The target was a bacterial MaoC-like domain-containing protein.

Target sequence: MNGMSKQVYYEDIQIGYTLPVLIKHPTPRQLVMWAGASGEFSEMHYDKDFALRMGFPGIIVHGMLMASFLAQLITNWMGECGNLKKIKTVNRQFVLVDQEIYCNGKVIEKYEKDNEHLIKFEIWVEDQKRERCVTGEAIVSLTSQEMN

Starting antibody Fv, with each chain numbered sequentially: VH: QVQLQQSDAELVKPGASVKISCKASGYSFTEFDMHWVKQKPEQGLEWIGYIDPEDGEAKYNEKFKGKATLTADKSSSTAYMQLNSLTSEDSAVYFCKMDEFLYWGQGTTLTVSS VL: DIVMTQSQKFMSTSLGNRVSVTCKASQNVGSFLAWFQQKPGQSPKTLIYSANTRFSGVPDRFTGSGSGTDFTLTINNVQSEDLAEYFCQQDYSYPLTFGGGTKLEIK

In silico complex, binder last:
Amino acid sequence: MNGMSKQVYYEDIQIGYTLPVLIKHPTPRQLVMWAGASGEFSEMHYDKDFALRMGFPGIIVHGMLMASFLAQLITNWMGECGNLKKIKTVNRQFVLVDQEIYCNGKVIEKYEKDNEHLIKFEIWVEDQKRERCVTGEAIVSLTSQEMN
Amino acid sequence: QVQLQQSDAELVKPGASVKISCKASGYSFTEFDMHWVKQKPEQGLEWIGYIDPEDGEAKYNEKFKGKATLTADKSSSTAYMQLNSLTSEDSAVYFCKMDEFLYWGQGTTLTVSS
Amino acid sequence: DIVMTQSQKFMSTSLGNRVSVTCKASQNVGSFLAWFQQKPGQSPKTLIYSANTRFSGVPDRFTGSGSGTDFTLTINNVQSEDLAEYFCQQDYSYPLTFGGGTKLEIK
């Protein structure tokens, strides 16, 4: 859906709600595009011989690219009136290029602060073995239906 | 080729401050958090905290809040740890570490002598 | 804070033997556990992450197992260069915490 999708309101969300899974398949081409856009040109992302010599299992996906997918997971869901306030991730396991990955989120807190209606997510990326390769948290402000 | 090169051993007096450096090479410095670990022979390993070199945010073990200050300089690919109000309990080897479990620096020995 | 306990502080073995180093977490850490090797006078080196995944370049004779609270590092066919101290570390939650270490001696 484009950026004109249905607005998600604070009152609609319960603790324990899970986001629709976002499926990604980072390709070598996508890693090159990310490197160009971000400036992250560490050789483990494009030079297999280098990656192996340095102890990596092969060409690996950028941690920040996976964090960007988790941000996309949330922004695709929250609508135009939502605001992603904070996202922090922790790299747990390497993801080889050309592997399918699954971006997930679950609401763990719901609270108000400084006149904002805030939702805190546990977020994570899983590989095909269902192992969590990236974990983290995100904070989103949503519009209140009762205050509009 | 990933290398974390730490500054030389330090001998300092109680009450002083010290700043230990960790210069990264062989990878994009901002891609991974830089962690710091304290090692004493009889007390083992203690995690001090990390610095996110992309945005300068740090997270500390509560035990080291006020003792340690973590910073990073993107232009020199160097992380720093400042230790304040030094006592003999701060005498240890300090390591920088790339992310939670990847690569370790060679260590910097700090001796606080009265 | 999650307490990591390595009950065996010292272990002694002979070349070619199999040895197991244990690590117990005070609460469930899933598979978020690493093993490090520290040889005398050196910095630690990563052996295993995610409980059972060998870091690239680590010999096959090192294997990690376990999940939740009980973890084991197994060294098959012990070599002279395995003389070291072995530490576990949980990376499930901050603060990161380490086991007390197990020193392996080779007769």

The structures and effects described here are a model's predictions and have not been verified by experiment.

With H:Y27Q + L:F32L + L:Y49F, predicted affinity for the target decreased relative to the starting design, the initial baseline. (H: and L: mark the binder's heavy and light chains; unprefixed residues are the target's.) The mutations changed aromatic residues in CDR-H1, CDR-L1 and the light framework. Neither design could be placed reliably on the target, so no contact explained the decline.

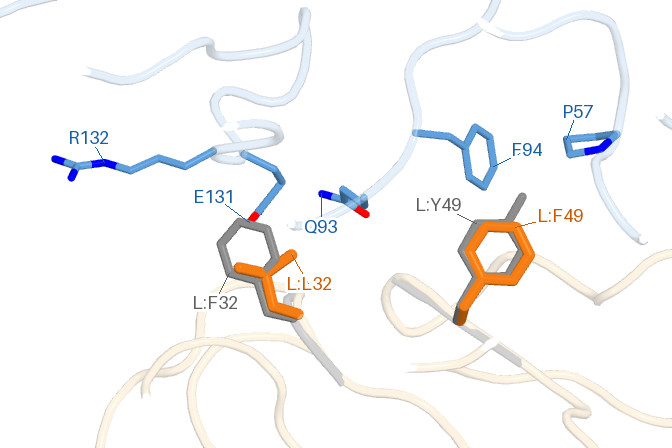
L:F32L and L:Y49F near Gln93, Phe94 and Glu131, with the old binder laid onto the new pose (old side chains gray, new ones orange, target residues blue). Only one of the repeated predictions is pictured each time, with dashes for its possible hydrogen bonds; only those that persist from model to model count as bonds in the text.

The H:F32S + H:Y50E + H:D52L + L:Y49E variant showed poorer predicted binding. It swapped aromatics in CDR-H1, CDR-H2 and the light framework for polar or acidic residues, and a CDR-H2 acid for leucine. Its placement was also uncertain.

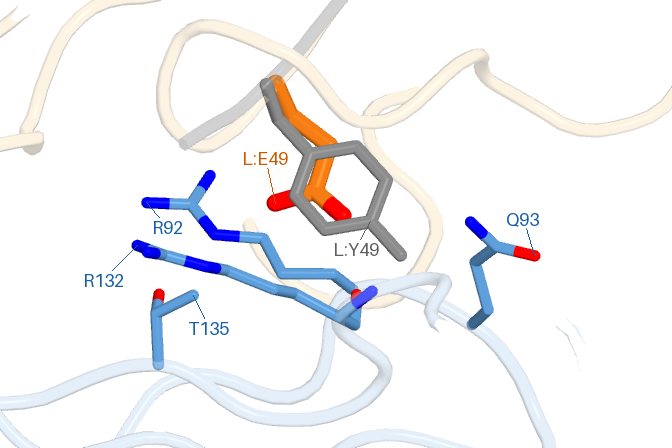
L:Y49E near Arg92, Gln93 and Arg132, with the old binder laid onto the new pose.

Introduced into this binder, H:Y50R + H:Y103L + L:S56I + L:Y94V was a predicted setback. The mutations spanned CDR-H2, H3, L2 and L3, but gave no dependable binding mode to interpret.

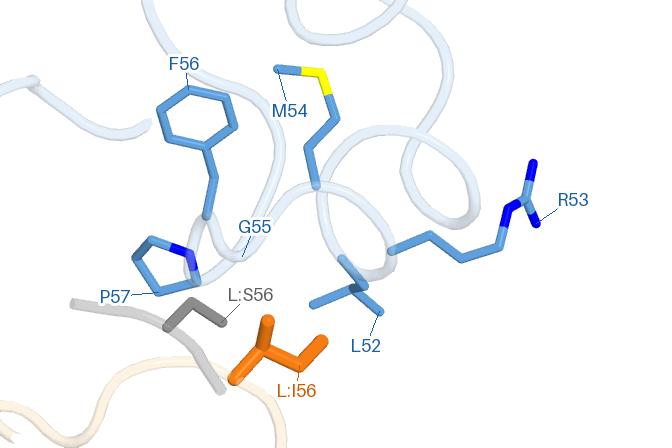
L:S56I beside target residues Leu52 to Pro57.

In the model, L:S56D appeared to compromise binding. It put a negative charge in place of a small CDR-L2 hydroxyl. With the pose still unresolved, the cause was unclear.

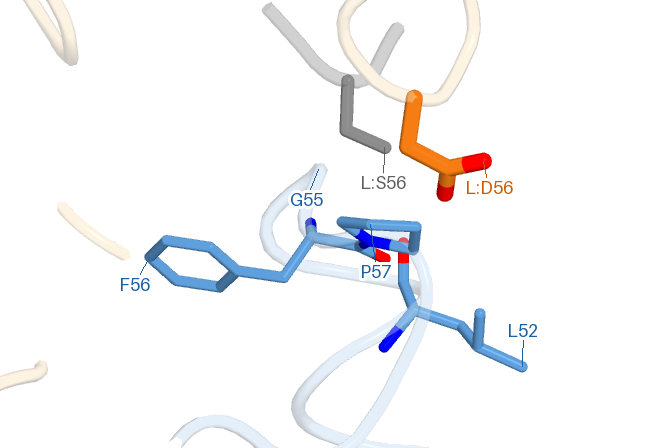
L:S56D beside Leu52, Gly55, Phe56 and Pro57.

With H:E100Q, predicted affinity increased greatly, and this design became the baseline. A credible pose emerged, in which H:Gln100 of CDR-H3 hydrogen-bonded to the backbone of Asn91, on a target strand. Glutamine has nearly the shape of glutamate, but is neutral and can donate hydrogen bonds. The benefit probably came from offering the backbone a polar partner without the cost of burying a charge.

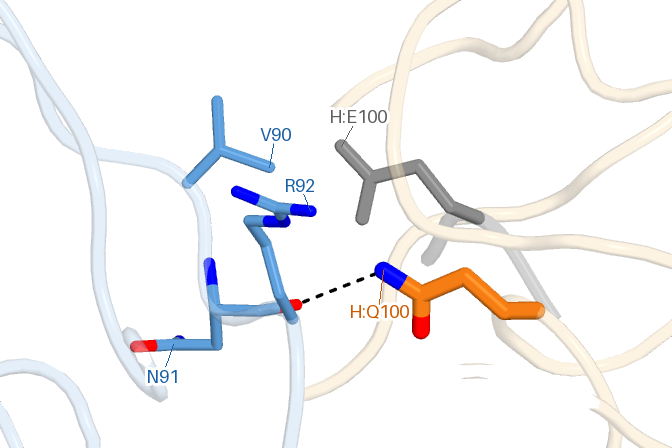
H:E100Q beside Val90, Asn91 and Arg92.

The H:D33P + L:F32N + L:F55L variant showed better predicted binding and replaced the baseline. In CDR-H1, H:Pro33 grazed Val90 and Asn91, where the aspartate had grazed only Val90. In CDR-L1, L:Asn32 kept the phenylalanine's contact with Glu131 but left Arg92. In CDR-L2, L:Leu55 only brushed Gly55 and Phe94, whereas the old ring had rested on Gly55.

Nearby, the H:Glu31 backbone gained a hydrogen bond to Asn91 and L:Tyr49 settled against Pro57. H:Glu31 lost its bond to Ser42, and L:Ser31 traded hydrogen bonding with Glu131 for packing. Removing another acid near the strand may have helped, but the mutations were not tested separately.

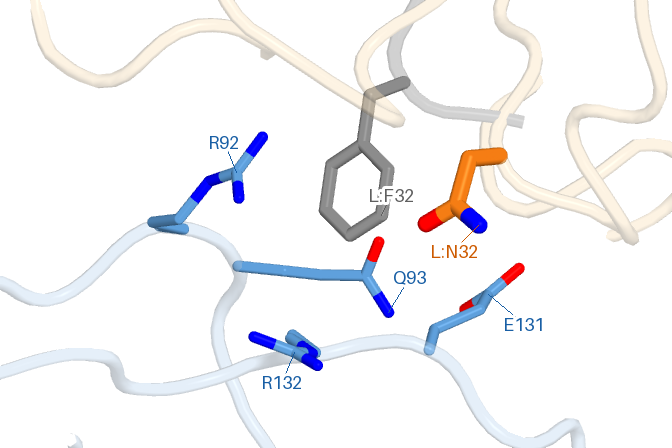
L:F32N among Arg92, Gln93, Glu131 and Arg132.

Adding H:D99L + L:N52P + L:L55D was a setback for predicted binding. In CDR-H3, H:Leu99 kept the aspartate's faint contact with Arg92 but not with Asn91. In CDR-L2, L:Pro52 could not reproduce the asparagine's hydrogen bond to Lys129, and L:Asp55 lost the leucine's light hold on Gly55 and Phe94. L:Tyr49 also left Pro57 and Gln93, and the L:Ser50 backbone released Lys129. This loosening around CDR-L2 probably outweighed the closer packing of H:Pro33 on Val90.

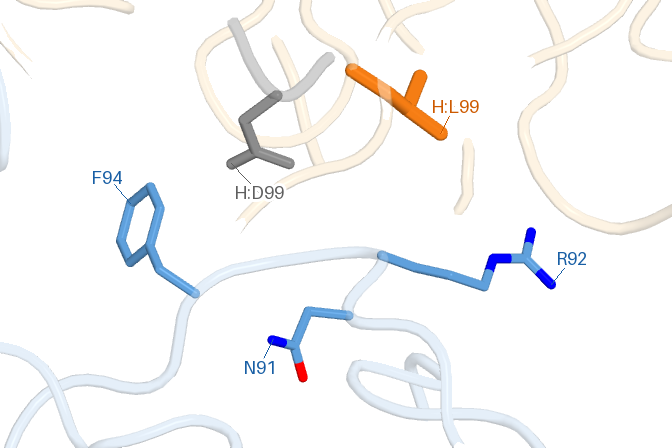
H:D99L beside Asn91, Arg92 and Phe94.

According to the model, H:Y50E + H:D52E + H:M98H + L:T53R compromised binding severely. In CDR-H2, H:Glu50 exchanged the tyrosine's packing on Val90 for a salt bridge with Arg92. H:Glu52 lay against Val90 instead of pairing with Lys88, which H:Glu57 took up. H:His98 lost the methionine's slight contact with Phe56.

L:Thr53 had only skimmed Pro57 and Lys129; the arginine reached Asp127 for a salt bridge but pressed its positive charge against Lys129. H:Phe32 moved from Met44 to Asn91, and the L:Asp91 backbone lost its bond to Arg92. The new ion pairs apparently could not make up for these disruptions.

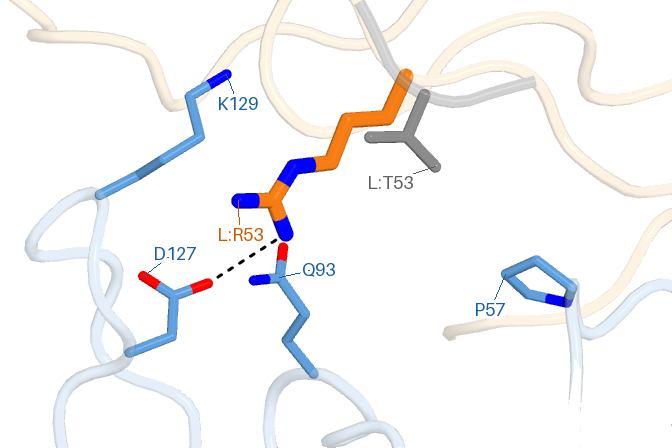
L:T53R among Pro57, Gln93, Asp127 and Lys129.

With H:L102F alone, predicted affinity decreased. The CDR-H3 leucine had packed against Phe56, whereas the phenylalanine lay against Phe94 instead, and L:Tyr49 lost contact with Pro57. The larger, rigid ring probably fitted this hydrophobic patch less well, so hydrophobicity alone did not seem sufficient.

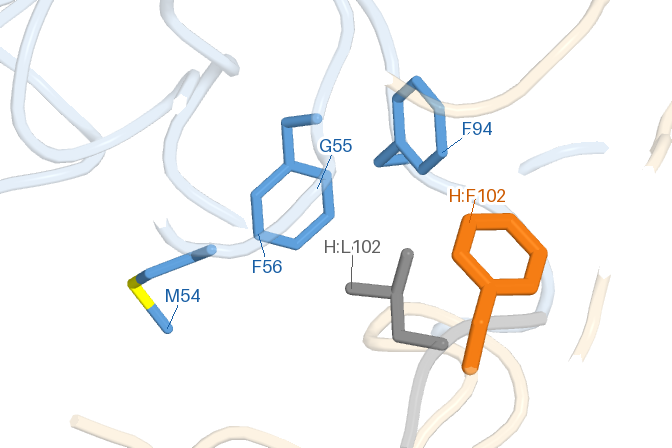
H:L102F among Met54, Gly55, Phe56 and Phe94.

The H:L102P + L:S56P + L:Y94F variant showed much poorer predicted binding. H:Pro102 gave up Phe56 and only grazed Met54. L:Ser56 had fitted against Leu52 and Gly55, hydrogen-bonding to both backbones. Proline, which has neither a hydroxyl nor a backbone NH, packed along Gly55, Phe56 and Pro57 without those bonds. L:Phe94 kept the tyrosine's packing on Arg92, making the prolines the likelier causes. L:Ser31 also left Glu131, and L:Ser50 lost a hydrogen bond to Lys129.

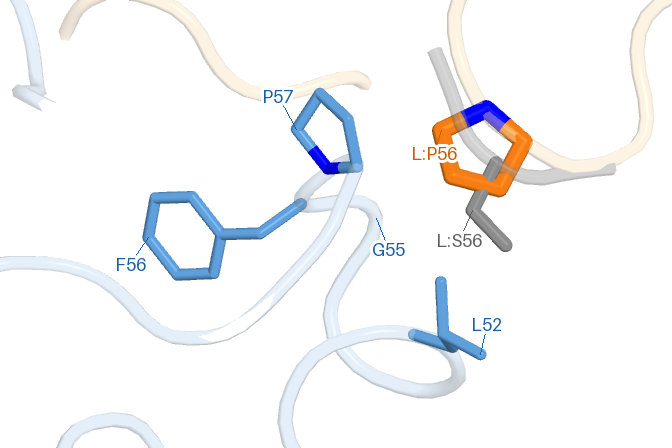
L:S56P beside Leu52, Gly55, Phe56 and Pro57.

Introduced into the baseline, L:N32K + L:S50D + L:Y92W was a large predicted setback. L:Ser50 of CDR-L2 had hydrogen-bonded to both Lys129 and Glu131. The aspartate bonded to Gln93 instead and sat close to the like charges of Asp127 and Glu131. L:Lys32 also turned from Glu131 to Gln93, while L:Trp92 lost the tyrosine's marginal contact with Arg92.

H:Gln100 gained a bond to the Gln93 backbone and L:Asp91 a salt bridge with Arg92, but L:Ser31 left Glu131 and L:Tyr49 left Pro57. Repulsion and the weakened grip on the Lys129–Glu131 loop plausibly dominated.

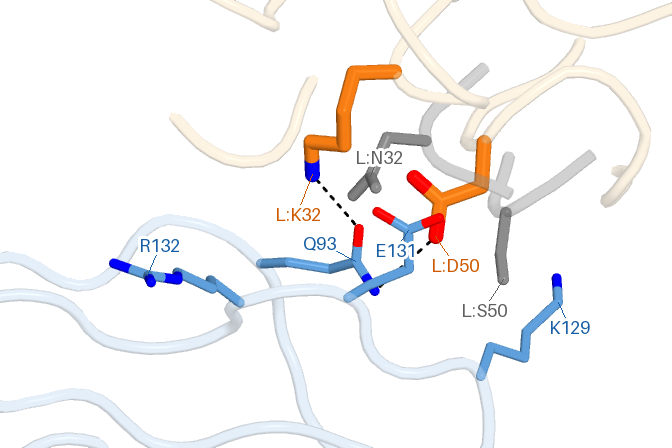
L:S50D and L:N32K among Gln93, Lys129, Glu131 and Arg132.

In the model, H:M98L + L:Y49M + L:S50R appeared to compromise binding heavily. H:Leu98 no longer reached Phe56. The framework residue L:Tyr49 had lain across Pro57, Gln93 and Phe94, whereas methionine merely brushed Phe94. L:Arg50 packed on Gln93, bonded to the Phe94 backbone and paired with Asp127. It kept the backbone bond to Lys129 but lost the serine's side-chain bonds to Lys129 and Glu131.

H:Tyr27 also gained packing on Met54, and L:Ser31 and L:Asn32 bonded to Glu131. That so many gains accompanied a decline suggested that the broad tyrosine ring, the compact serine or both were hard to replace.

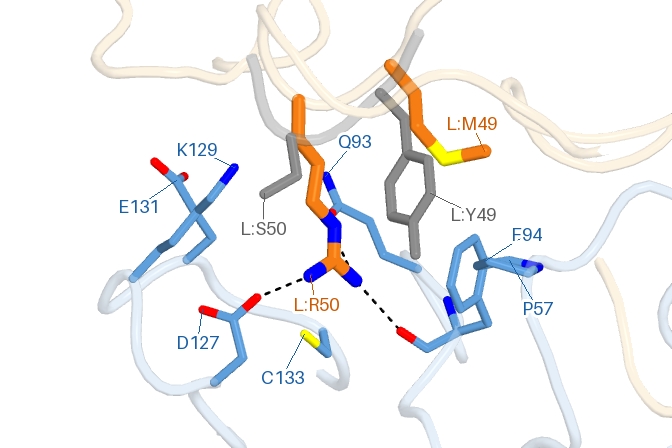
L:S50R and L:Y49M among Pro57, Gln93, Phe94, Asp127, Lys129 and Glu131.

With H:Y50M + H:D55E + L:Y92K + L:S93F, predicted affinity fell sharply. H:Asp52 and H:Asp55 had both formed salt bridges with Lys88. The longer H:Glu55 scarcely met the lysine and H:Asp52 lost its bridge too, although H:Glu57 formed one. H:Met50 made only glancing contact with Val90, where the tyrosine had packed. In CDR-L3, L:Lys92 stayed marginal to Arg92 and L:Phe93 lost the serine's faint contact with it. The larger changes were in CDR-H2, suggesting that side-chain length and shape mattered there as well as charge.

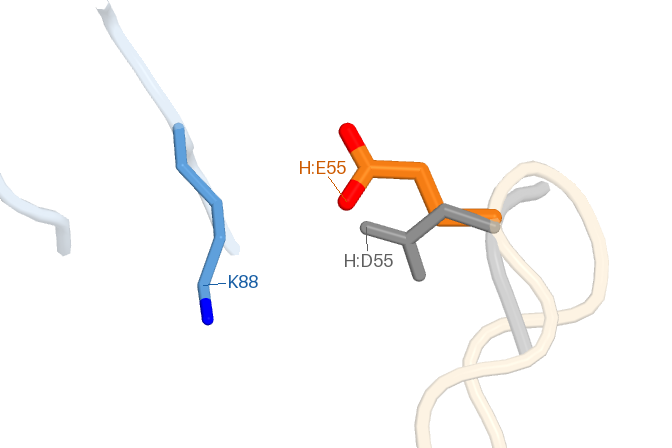
H:D55E beside Lys88.

The H:E31V + H:E57G + H:Q100Y + L:T53D variant showed poorer predicted binding. H:Val31 packed on Met44 but lost the glutamate's hydrogen bond to His45 and the backbone bond to Asn91. H:Gly57 gave up a slight contact with Lys88. H:Gln100 only grazed Arg92 and Gln93 in this baseline, whereas tyrosine packed against both, as well as Phe56 and Phe94. L:Asp53 turned a weak contact with Lys129 into a salt bridge.

Further contacts formed with Met54 and Arg132, yet L:Tyr49 left Pro57 and Gln93, and L:Ser50 lost a bond to Lys129. The additions may have displaced better interactions, though no single mutation could be blamed.

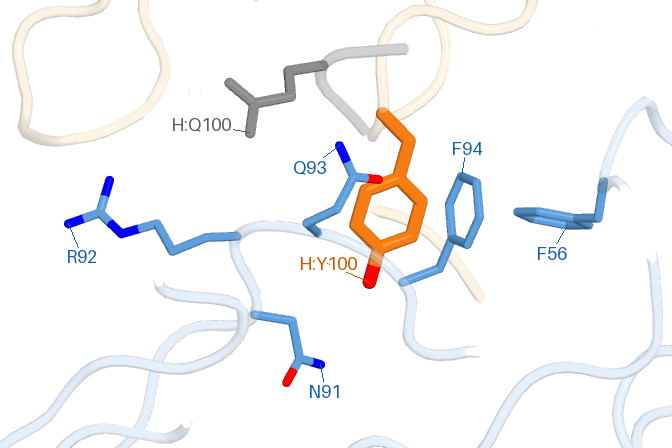
H:Q100Y among Phe56, Asn91, Arg92, Gln93 and Phe94.

Introduced on its own, L:N32T was predicted to be about neutral, and the baseline was kept. Threonine packed against Glu131 as asparagine had, suggesting that either small polar residue could serve here.

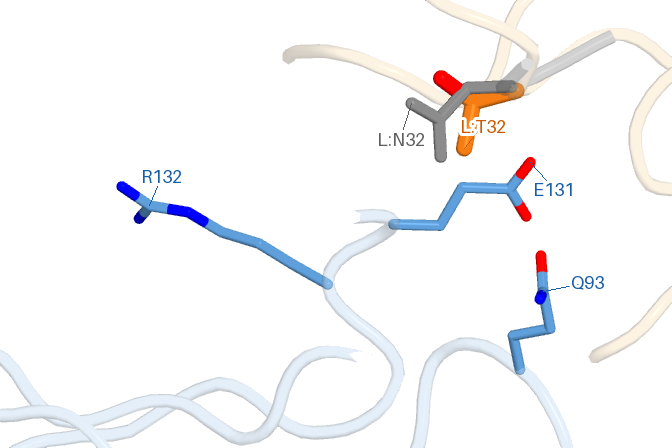
L:N32T beside Gln93, Glu131 and Arg132.

According to the model, H:L102I + L:D91N + L:S93D + L:L96F boosted binding, and it became the baseline. H:Ile102 kept the leucine's packing on Phe56 and added Phe94, whereas phenylalanine had traded one for the other. In CDR-L3, L:Asn91 retained the backbone hydrogen bond to Arg92 and added a bond to Gln93. L:Phe96 packed against Arg92, which leucine had only skimmed, while L:Asp93 remained as peripheral as the serine.

H:Glu31 regained its bond to Ser42, and H:Tyr103 lost one to the Met54 backbone. The gain probably came from extending existing contacts with little disturbance, although the credit could not be divided.

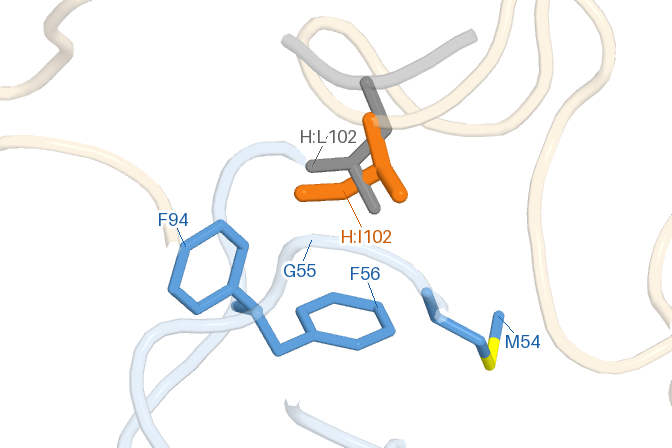
H:L102I among Met54, Gly55, Phe56 and Phe94.

That design was the best overall, with a confidently modelled interface and far better predicted binding than the start. It carried H:D33P + H:E100Q + H:L102I + L:F32N + L:F55L + L:D91N + L:S93D + L:L96F.

Final sequence: VH: QVQLQQSDAELVKPGASVKISCKASGYSFTEFPMHWVKQKPEQGLEWIGYIDPEDGEAKYNEKFKGKATLTADKSSSTAYMQLNSLTSEDSAVYFCKMDQFIYWGQGTTLTVSS VL: DIVMTQSQKFMSTSLGNRVSVTCKASQNVGSNLAWFQQKPGQSPKTLIYSANTRLSGVPDRFTGSGSGTDFTLTINNVQSEDLAEYFCQQNYDYPFTFGGGTKLEIK

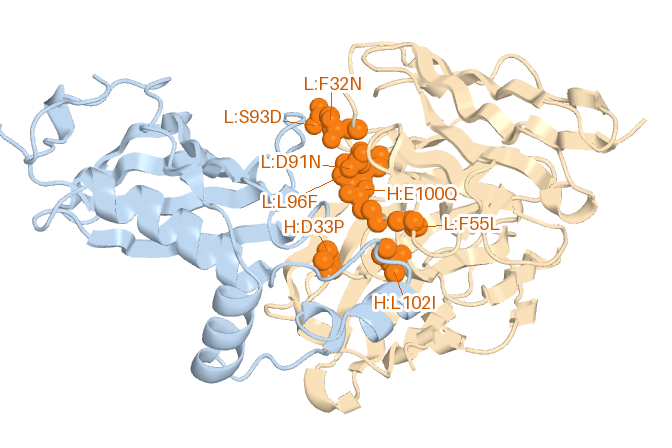
The final complex, with the target pale blue, the binder pale orange and side chains that differ from the start as orange spheres.

Along the target's Lys88–Phe94 stretch, the predictions favored neutral amides at H:100 and L:91, which ended up bonded to the Arg92 backbone and Gln93. Glutamine in place of glutamate at H:100 was the only gain traced to a single mutation. The favored design also had aromatics at L:94 and L:96 against Arg92, H:Tyr50 on Val90, and short acids at H:52 and H:55 for Lys88.

Around Phe56, Pro57 and Phe94, the predictions favored a branched aliphatic residue at H:102 and tyrosine at L:49, with H:Phe32 and L:Leu55 adding hydrophobic cover. At the edges they favored polar residues: L:Ser56 for the Leu52 and Gly55 backbones, H:Glu31 for Ser42 and His45, and L:Ser50 and L:Asn52 for the loop bearing Lys129 and Glu131. Either asparagine or threonine suited L:32.

The predictions argued against phenylalanine at H:102 and, less directly because they came in combinations, against prolines in CDR-L2 or at H:102 and charges at L:50 or L:53. New salt bridges repeatedly failed to rescue designs that had given up established packing and hydrogen bonds.